The target is the regulator of nucleoside diphosphate kinase from Alphaproteobacteria.

Target sequence: MSSKRPAITVTAADHAMLSRIAAGAANTMPELAAELSHELDRARILPEGRTSIDHARVGSEIVYRDESTKRETTITLVWPQDANIEKNRISVMTPIGVALIGMAAERSIDWTTRSGDVKRLTVLEVREPAEEEAAS

Starting minibinder sequence: SMSLYDELYALHDRFKAARSEGARDAIRREVADVAEEMIRAGQLEEILDFLFDDPEALYNFQPVVVAVRRRLR

A model of the two together, with the target as the first chain:
Amino acid sequence: MSSKRPAITVTAADHAMLSRIAAGAANTMPELAAELSHELDRARILPEGRTSIDHARVGSEIVYRDESTKRETTITLVWPQDANIEKNRISVMTPIGVALIGMAAERSIDWTTRSGDVKRLTVLEVREPAEEEAAS
Amino acid sequence: SMSLYDELYALHDRFKAARSEGARDAIRREVADVAEEMIRAGQLEEILDFLFDDPEALYNFQPVVVAVRRRLR
């Protein structure tokens, strides 16, 4: 099912890596892998050497608001191998992660959970990863 | 027989319908029991998939799962 969201915006490097991750997950998480692949196929790829502070990417610290509860939550979006639930480091290869990757600040996205509830998150802030500190 | 993964979703549905904090606390304990069984069976990634499907699930049950993990380590 095609998303109602605007095309996500990603760097060329992240697009390549996300595509490999989606392909690798096709057997274990086929629906999520297909969703991520669909978004990547229509993604806007930033010109080489460009990044955007306003767009969530792997490594970003993201503040979002859950519109059903109005609660604000801060997470760090990470590659799957770096996930750490105790530190709110959330894998990009998750439904929340796929919803957030490439999102602009001050934008919202809706999706339907597996239980049938419609959820809306609003990205309030995207913070750049700390420059050149420990690589992952 | 419902998978443990499906049980998490059923518990979350009951949590959303609960009308008292006592009922919610009881459900948190059930989630802890299911999460422990799943972790012992090597199913941590299914728990995380459940948590990260719905921001309400993440908010309400992440602390429960973290507590179980710490207890098991």
């Amino acid at each position: 099912m095609s998303s109602k969201r605007p095309a996500i915006t990603v760097t060329a490097a992240d697009h390549a890596m996300l595509s490999r991750i989606a392909a690798g997950a096709a057997n274990t998480m086929p629906e999520l892998a297909a969703e991520l692949s669909h978004e990547l196929d229509r993604a806007r790829i930033l010109p080489e050497g460009r990044t955007s502070i306003d767009h969530a990417r792997v490594g970003s610290e993201i503040v979002y608001r859950d519109e059903s509860t109005k609660r604000e939550t801060t997470i760090t979006l990470v590659w799957p191998q770096d996930a750490n639930i105790e530190k709110n480091r959330i894998s990009v290869m998750t439904p929340i992660g796929v919803a957030l990757i490439g999102m602009a600040a001050e934008r919202s996205i809706d999706w339907t959970t597996r239980s049938g509830d419609v959820k809306r998150l609003t990205v309030l802030e995207v913070r750049e990863p700390a420059e050149e500190e420990a690589a992952s | 027989s419902m998978s443990l993964y499906d049980e998490l979703y059923a518990l979350h549905d009951r949590f959303k319908a609960a009308r008292s904090e006592g009922a919610r606390d009881a459900i948190r304990r059930e989630v802890a029991d299911v999460a422990e069984e799943m972790i012992r069976a090597g199913q941590l990634e299914e728990i995380l998939d459940f948590l990260f499907d719905d921001p309400e699930a993440l908010y309400n049950f992440q602390p429960v799962v973290v507590a179980v993990r710490r207890r098991l380590r």

All structures and effects on binding described here are computed predictions, and none has been tested experimentally.

In round 1, E56F is expected to weaken the complex greatly relative to the starting design. Binder E56, in helix 4, lies near the like-charged target D66 but forms a salt bridge with target K119 and rests against T69. The variant cannot be placed reliably, perhaps because phenylalanine brings bulk and no charge to a polar site.

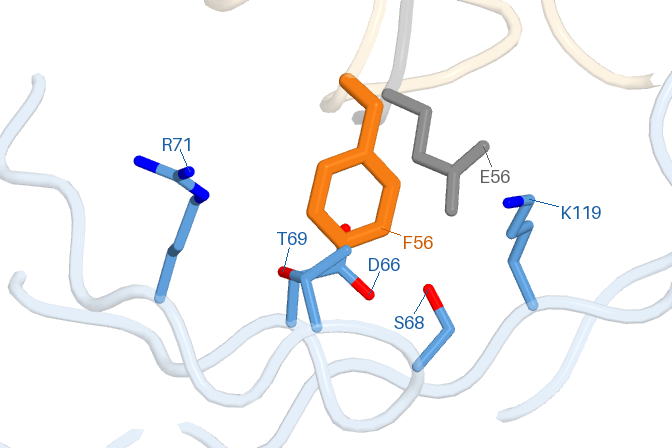
E56F overlaid on the earlier pose, with the old side chain in gray, the new one in orange and target D66, T69 and K119 in blue. In every panel, a dashed line is a polar contact in that particular model; some don't hold up in repeat predictions, and the text doesn't count them.

In round 2, the binder carrying Y9F/D13R/E56D falls far short of the starting design in predicted binding. In binder helix 1, Y9 packs against and hydrogen-bonds to target R114, while D13 only grazes target S115. No dependable binding mode emerges. Losing the hydroxyl or shortening the acid that reaches target K119 could each contribute.

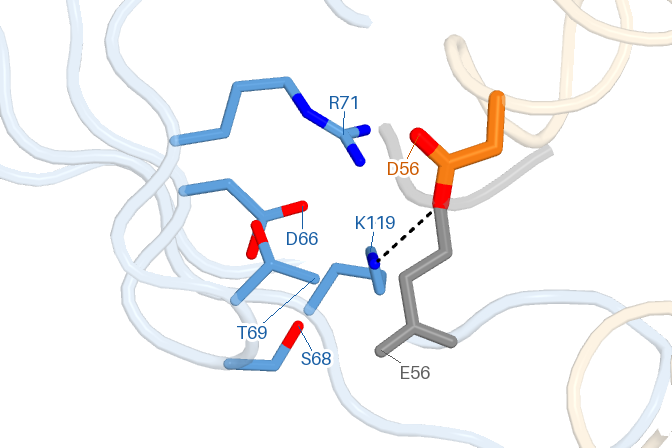
E56D beside target D66, T69 and K119.

Round 3 introduces F52N/D53G, which is predicted to bind far more loosely. At the end of binder helix 3, F52 contacts target I85, I90 and T94 and shares a backbone hydrogen bond with I96. Binder D53 engages target W111 and T113 and forms a salt bridge with R114. Removing both ring and charge probably explains why the variant finds no clear position.

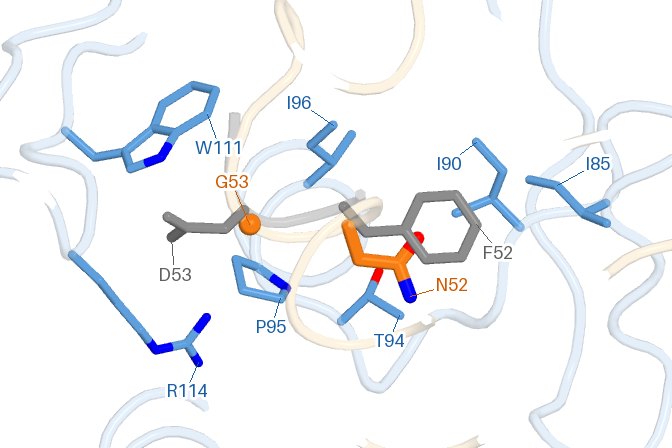
F52N/D53G overlaid on the earlier pose, near target I90, I96, W111 and R114.

In round 4, the modeled interaction between the target and the V66R variant suffers. Binder V66, in helix 4, lies against target I85 and E86. Arginine could in principle pair with that glutamate, but its placement is uncertain, suggesting that a compact nonpolar side chain fits better.

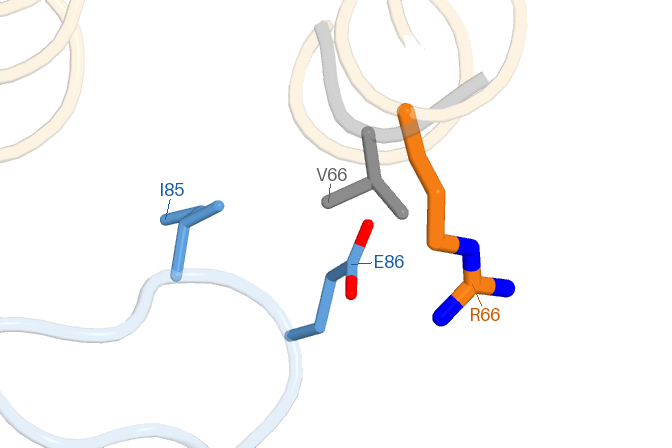
V66R beside target I85 and E86.

In round 5, Y5L/P55L/E56D is expected to weaken the complex severely. Binder Y5, in helix 1, hydrogen-bonds to target R114, and binder P55, at the start of helix 4, nestles among target D66, I96, W111, K119 and L121. Leucine cannot make that hydrogen bond and may crowd the proline site, but the bound structure is unresolved and no single substitution can be blamed.

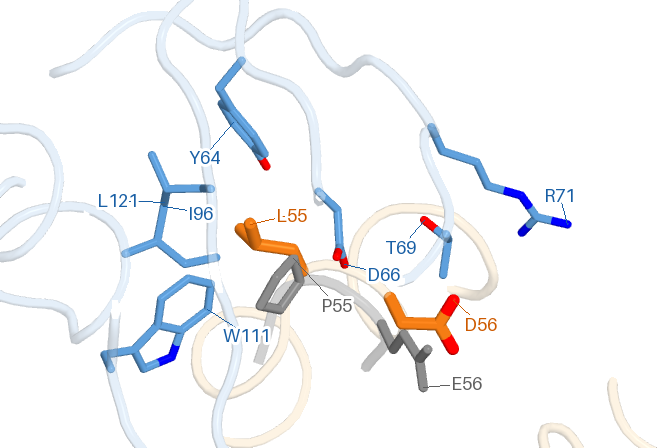
P55L/E56D among target Y64, D66, I96 and W111.

In round 6, the binder carrying Y9F/D54F/L58F greatly underperforms the starting design in computed binding. Binder D54, in the loop before helix 4, contacts target T113 and pairs with K119, while binder L58 only brushes target Y64, I85, I90 and I96. The variant has no convincing orientation. Lost polar contacts at binder positions 9 and 54, or added aromatic bulk, may be responsible.

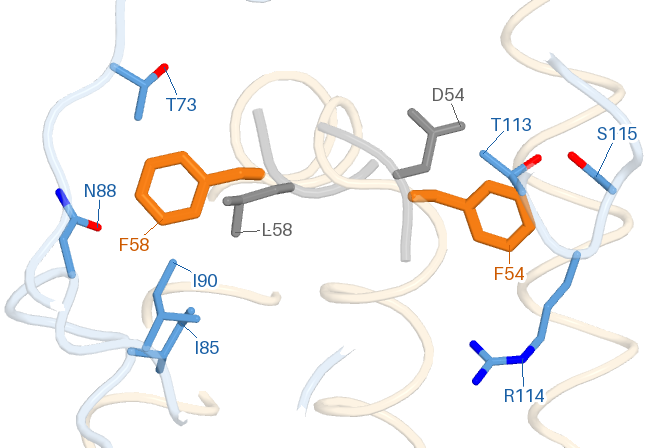
D54F/L58F overlaid on the earlier pose, near target I85, I90, T113 and R114.

Round 7 tests L51G/F52L/V66L, which is predicted to bind more loosely. All three original binder residues touch target I85, and their replacements cannot be located with confidence. Glycine removes a side chain and may destabilize helix 3, while the leucines may fit this surface less closely despite being nonpolar.

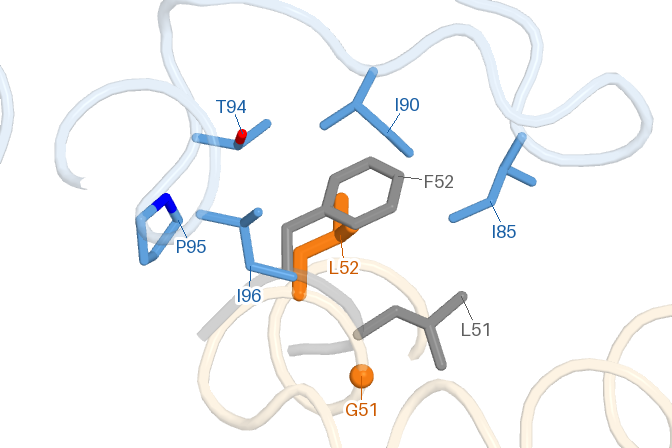
L51G/F52L near target I85, I90, T94 and I96.

In round 8, the predicted interaction between the target and the L48I variant suffers greatly. Binder L48, in helix 3, leans on target I85, and its isomer yields no reliable complex. Since size and hydrophobicity are preserved, the likely difficulty is branching next to the backbone, which alters packing and suits a helix less well.

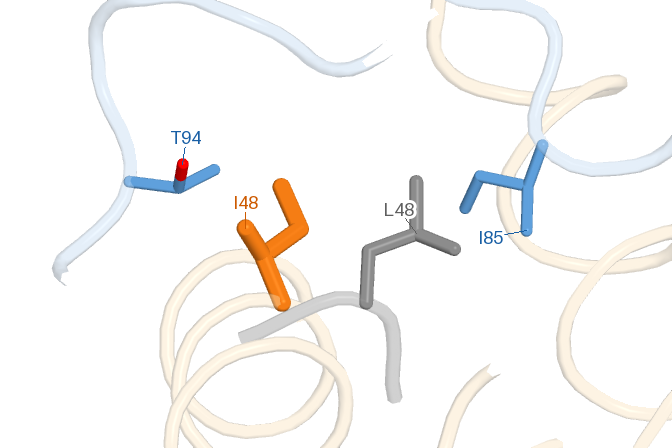
L48I beside target I85 and T94.

In round 9, A18S/L48Y is expected to strengthen the complex. Binder Y48 keeps the contact with target I85, and loop residue 18 makes no steady contact before or after. Elsewhere, binder Y9 gains packing against target S115, and binder D49 gains a backbone hydrogen bond to target R114. The broad tyrosine ring is the likelier contributor, although the substitutions are not separated. This variant replaces the starting design as the current lead.

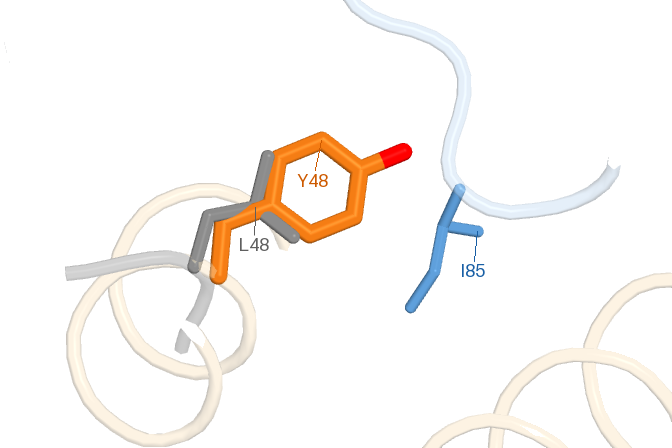
L48Y beside target I85.

In round 10, the binder carrying Y9F/Y59E underperforms the current lead in predicted binding. Binder Y59, in helix 4, packs against and hydrogen-bonds to target R71. Glutamate instead forms a salt bridge with R71 and a hydrogen bond to target T69, but approaches the like-charged target D66. Binder F9 still touches target R114 but loses its hydrogen bond and the S115 contact. R114 also loses the backbone hydrogen bond from binder D49 and the salt bridge with binder D53. These costs appear to outweigh any gain.

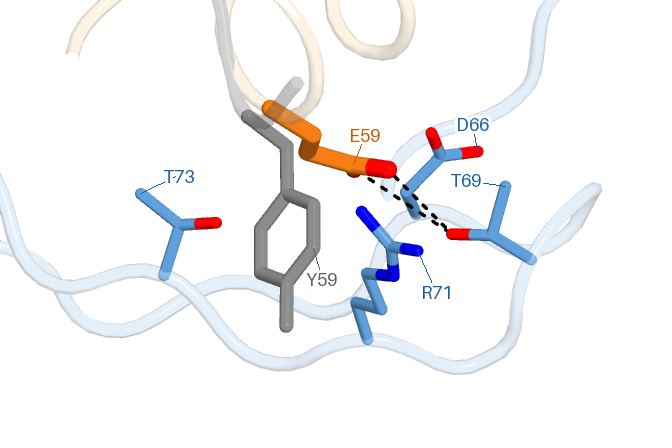
Y59E among target D66, T69, R71 and T73.

Round 11 brings Y48L/L58K/Y59P, which is modeled as binding far more loosely. It restores leucine beside target I85, puts a charge near the hydrophobic target Y64, I90 and I96, and removes the ring that meets target R71. Proline may also distort binder helix 4. Without a trustworthy structure, these remain possibilities.

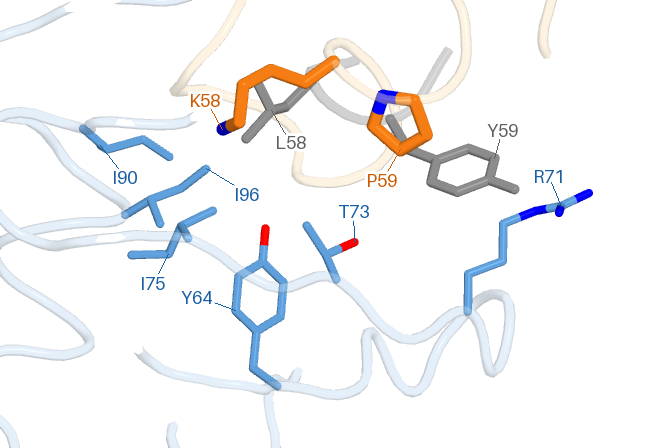
L58K/Y59P overlaid on the earlier pose, near target Y64, R71, I90 and I96.

In round 12, the computed interaction between the target and the K16N/D49Y/P55I variant deteriorates sharply. Binder K16, in helix 1, and D49, in helix 3, form salt bridges with target D117 and R114, respectively. Both charges disappear, and isoleucine may fit poorly where proline meets target I96 and W111. How the variant would sit is unclear.

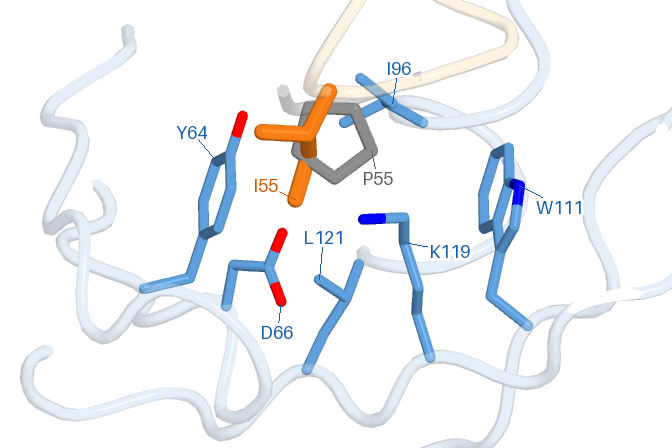
P55I among target Y64, I96, W111 and L121.

In round 13, Y9F alone is expected to weaken the complex. The ring stays against target R114 but gives up the hydrogen bond and the contact with target S115. As in round 10, binder D49 loses its backbone hydrogen bond and D53 its salt bridge to R114. The hydroxyl thus seems to support a wider polar network in the current lead, and its removal could account for much of that earlier decline.

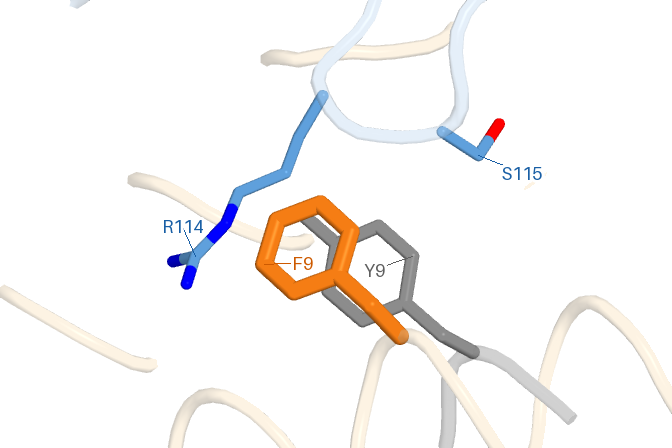
Y9F beside target R114 and S115.

In round 14, the binder carrying Y59R trails the current lead by a wide margin in predicted binding. Arginine still lies against target R71, but like charges now meet where tyrosine made a hydrogen bond. Binder Q62 gains a hydrogen bond to target N88, while binder Y9 loses contact with target S115. Repulsion from R71 is the most plausible cause.

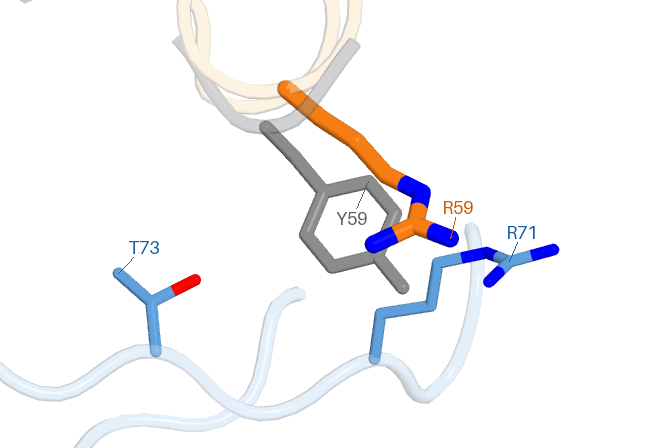
Y59R beside target R71 and T73.

Round 15 tests D53E/E56D/L58M, which is predicted to bind much more loosely. The acid facing target R114 lengthens, the one facing target K119 shortens, and the lightly engaged binder L58 becomes more flexible. No well-defined complex results even though every charge is retained, suggesting that side-chain reach and shape matter.

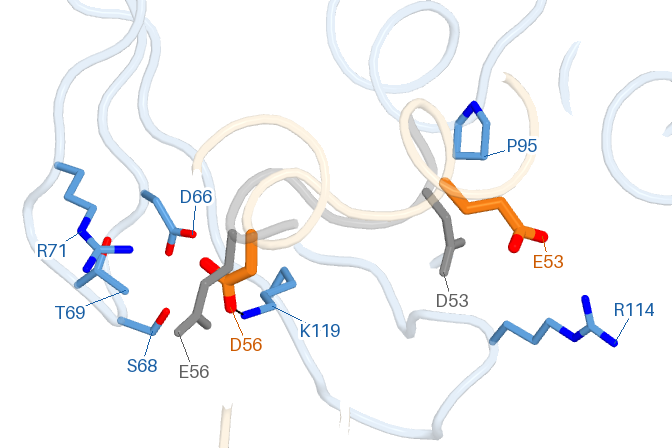
D53E/E56D near target D66, T69, R114 and K119.

In round 16, the modeled interaction between the target and the D49S/F52K/Y59E variant suffers heavily. Serine cannot keep the salt bridge to target R114, lysine replaces the ring lying on target I90 and T94, and glutamate replaces the ring at target R71. The new contacts are undetermined, but a charge on the largely nonpolar surface around I90 is probably costly.

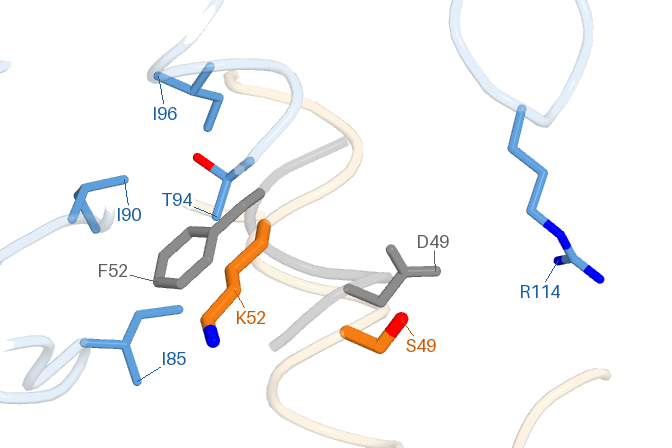
D49S/F52K near target I90, T94, I96 and R114.

In round 17, Y48R is expected to strengthen the complex. Arginine packs against target I85 as tyrosine does, presumably through its aliphatic stem. Binder Y9 loses contact with target S115, and binder D53 loses its backbone hydrogen bond to target W111 and its packing against T113, so the contacts do not explain the gain. The variant becomes the current lead, carrying S18 and R48.

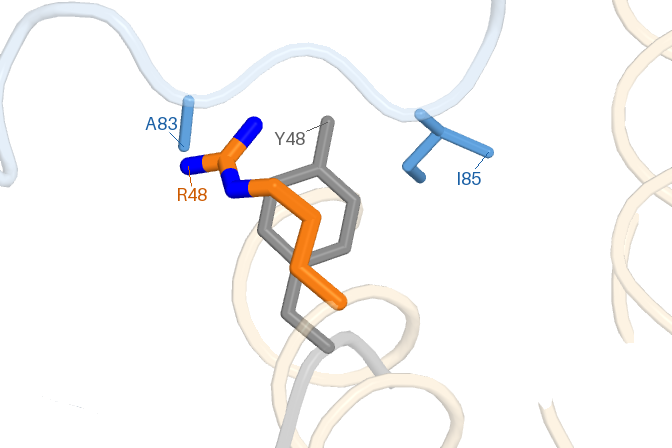
Y48R beside target A83 and I85.

In round 18, the binder carrying Y9F/D13R/R69I outperforms the current lead in predicted binding. Binder R69, in helix 4, scarcely reaches target I85, whereas isoleucine packs against it, and binder I47 joins in. Binder Y9, which in the current lead contacts target R114 without a hydrogen bond, gives way to a phenylalanine that only skims it. Binder R13 has no steady contact. Fuller nonpolar coverage of I85 probably drives the gain, though R69I is not tested alone. All three substitutions are kept.

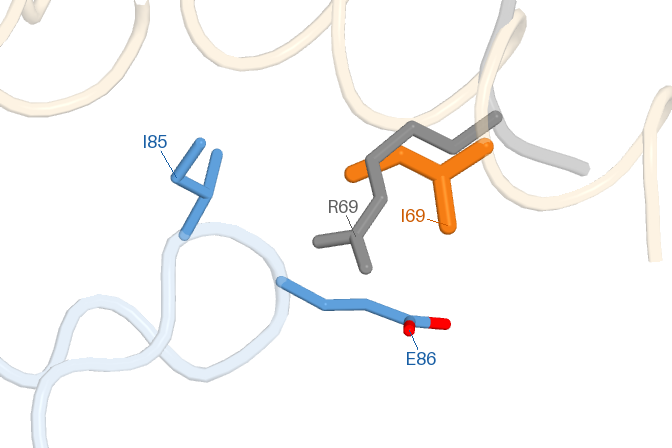
R69I beside target I85 and E86.

The round 18 variant is the best overall. It differs from the starting design by Y9F/D13R/A18S/L48R/R69I and is predicted to bind far better, with a confidently modeled interface.

Final sequence: SMSLYDELFALHRRFKASRSEGARDAIRREVADVAEEMIRAGQLEEIRDFLFDDPEALYNFQPVVVAVIRRLR

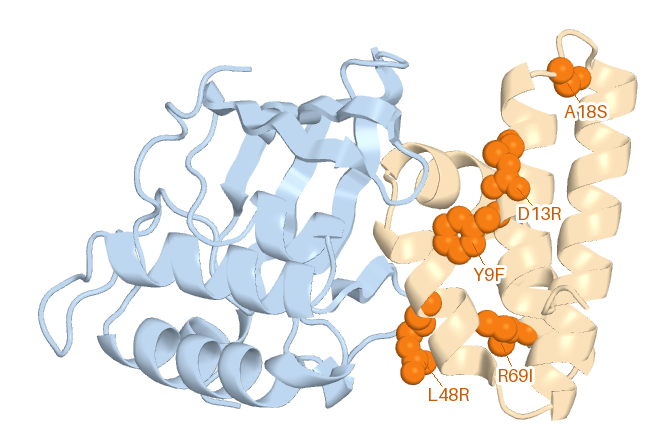
The final complex, with the target in pale blue, the binder in pale orange and side chains that differ from the start as orange spheres.

The predictions favor a binder that surrounds target I85 with nonpolar surface, supplied here by binder L44, I47, R48, L51, V65, V66 and I69. At binder position 48, arginine does best, tyrosine and leucine are accommodated, and the β-branched isoleucine is strongly disfavored. Binder F52 provides an aromatic ring against target I90 and T94, and the compact binder P55 fits among target Y64, I96, W111 and L121. Every variant replacing either fares worse, although always alongside other substitutions.

Around this core, the predictions favor complementary charges: binder D49 and D53 with target R114, binder D54 and E56 with target K119, binder K16 with target D117, and binder R70 and R73 with target E86. Binder Y5 and Q62 add hydrogen bonds to target R114 and the I85 backbone, and tyrosine at binder position 59 suits target R71. The binder Y9 hydroxyl helps in one background but is absent from the best design. The models argue against arginine at binder positions 59 and 66 and phenylalanine at 56. Less directly, the combined substitutions argue against removing or resizing the interface acids and against placing lysine at binder positions 52 and 58.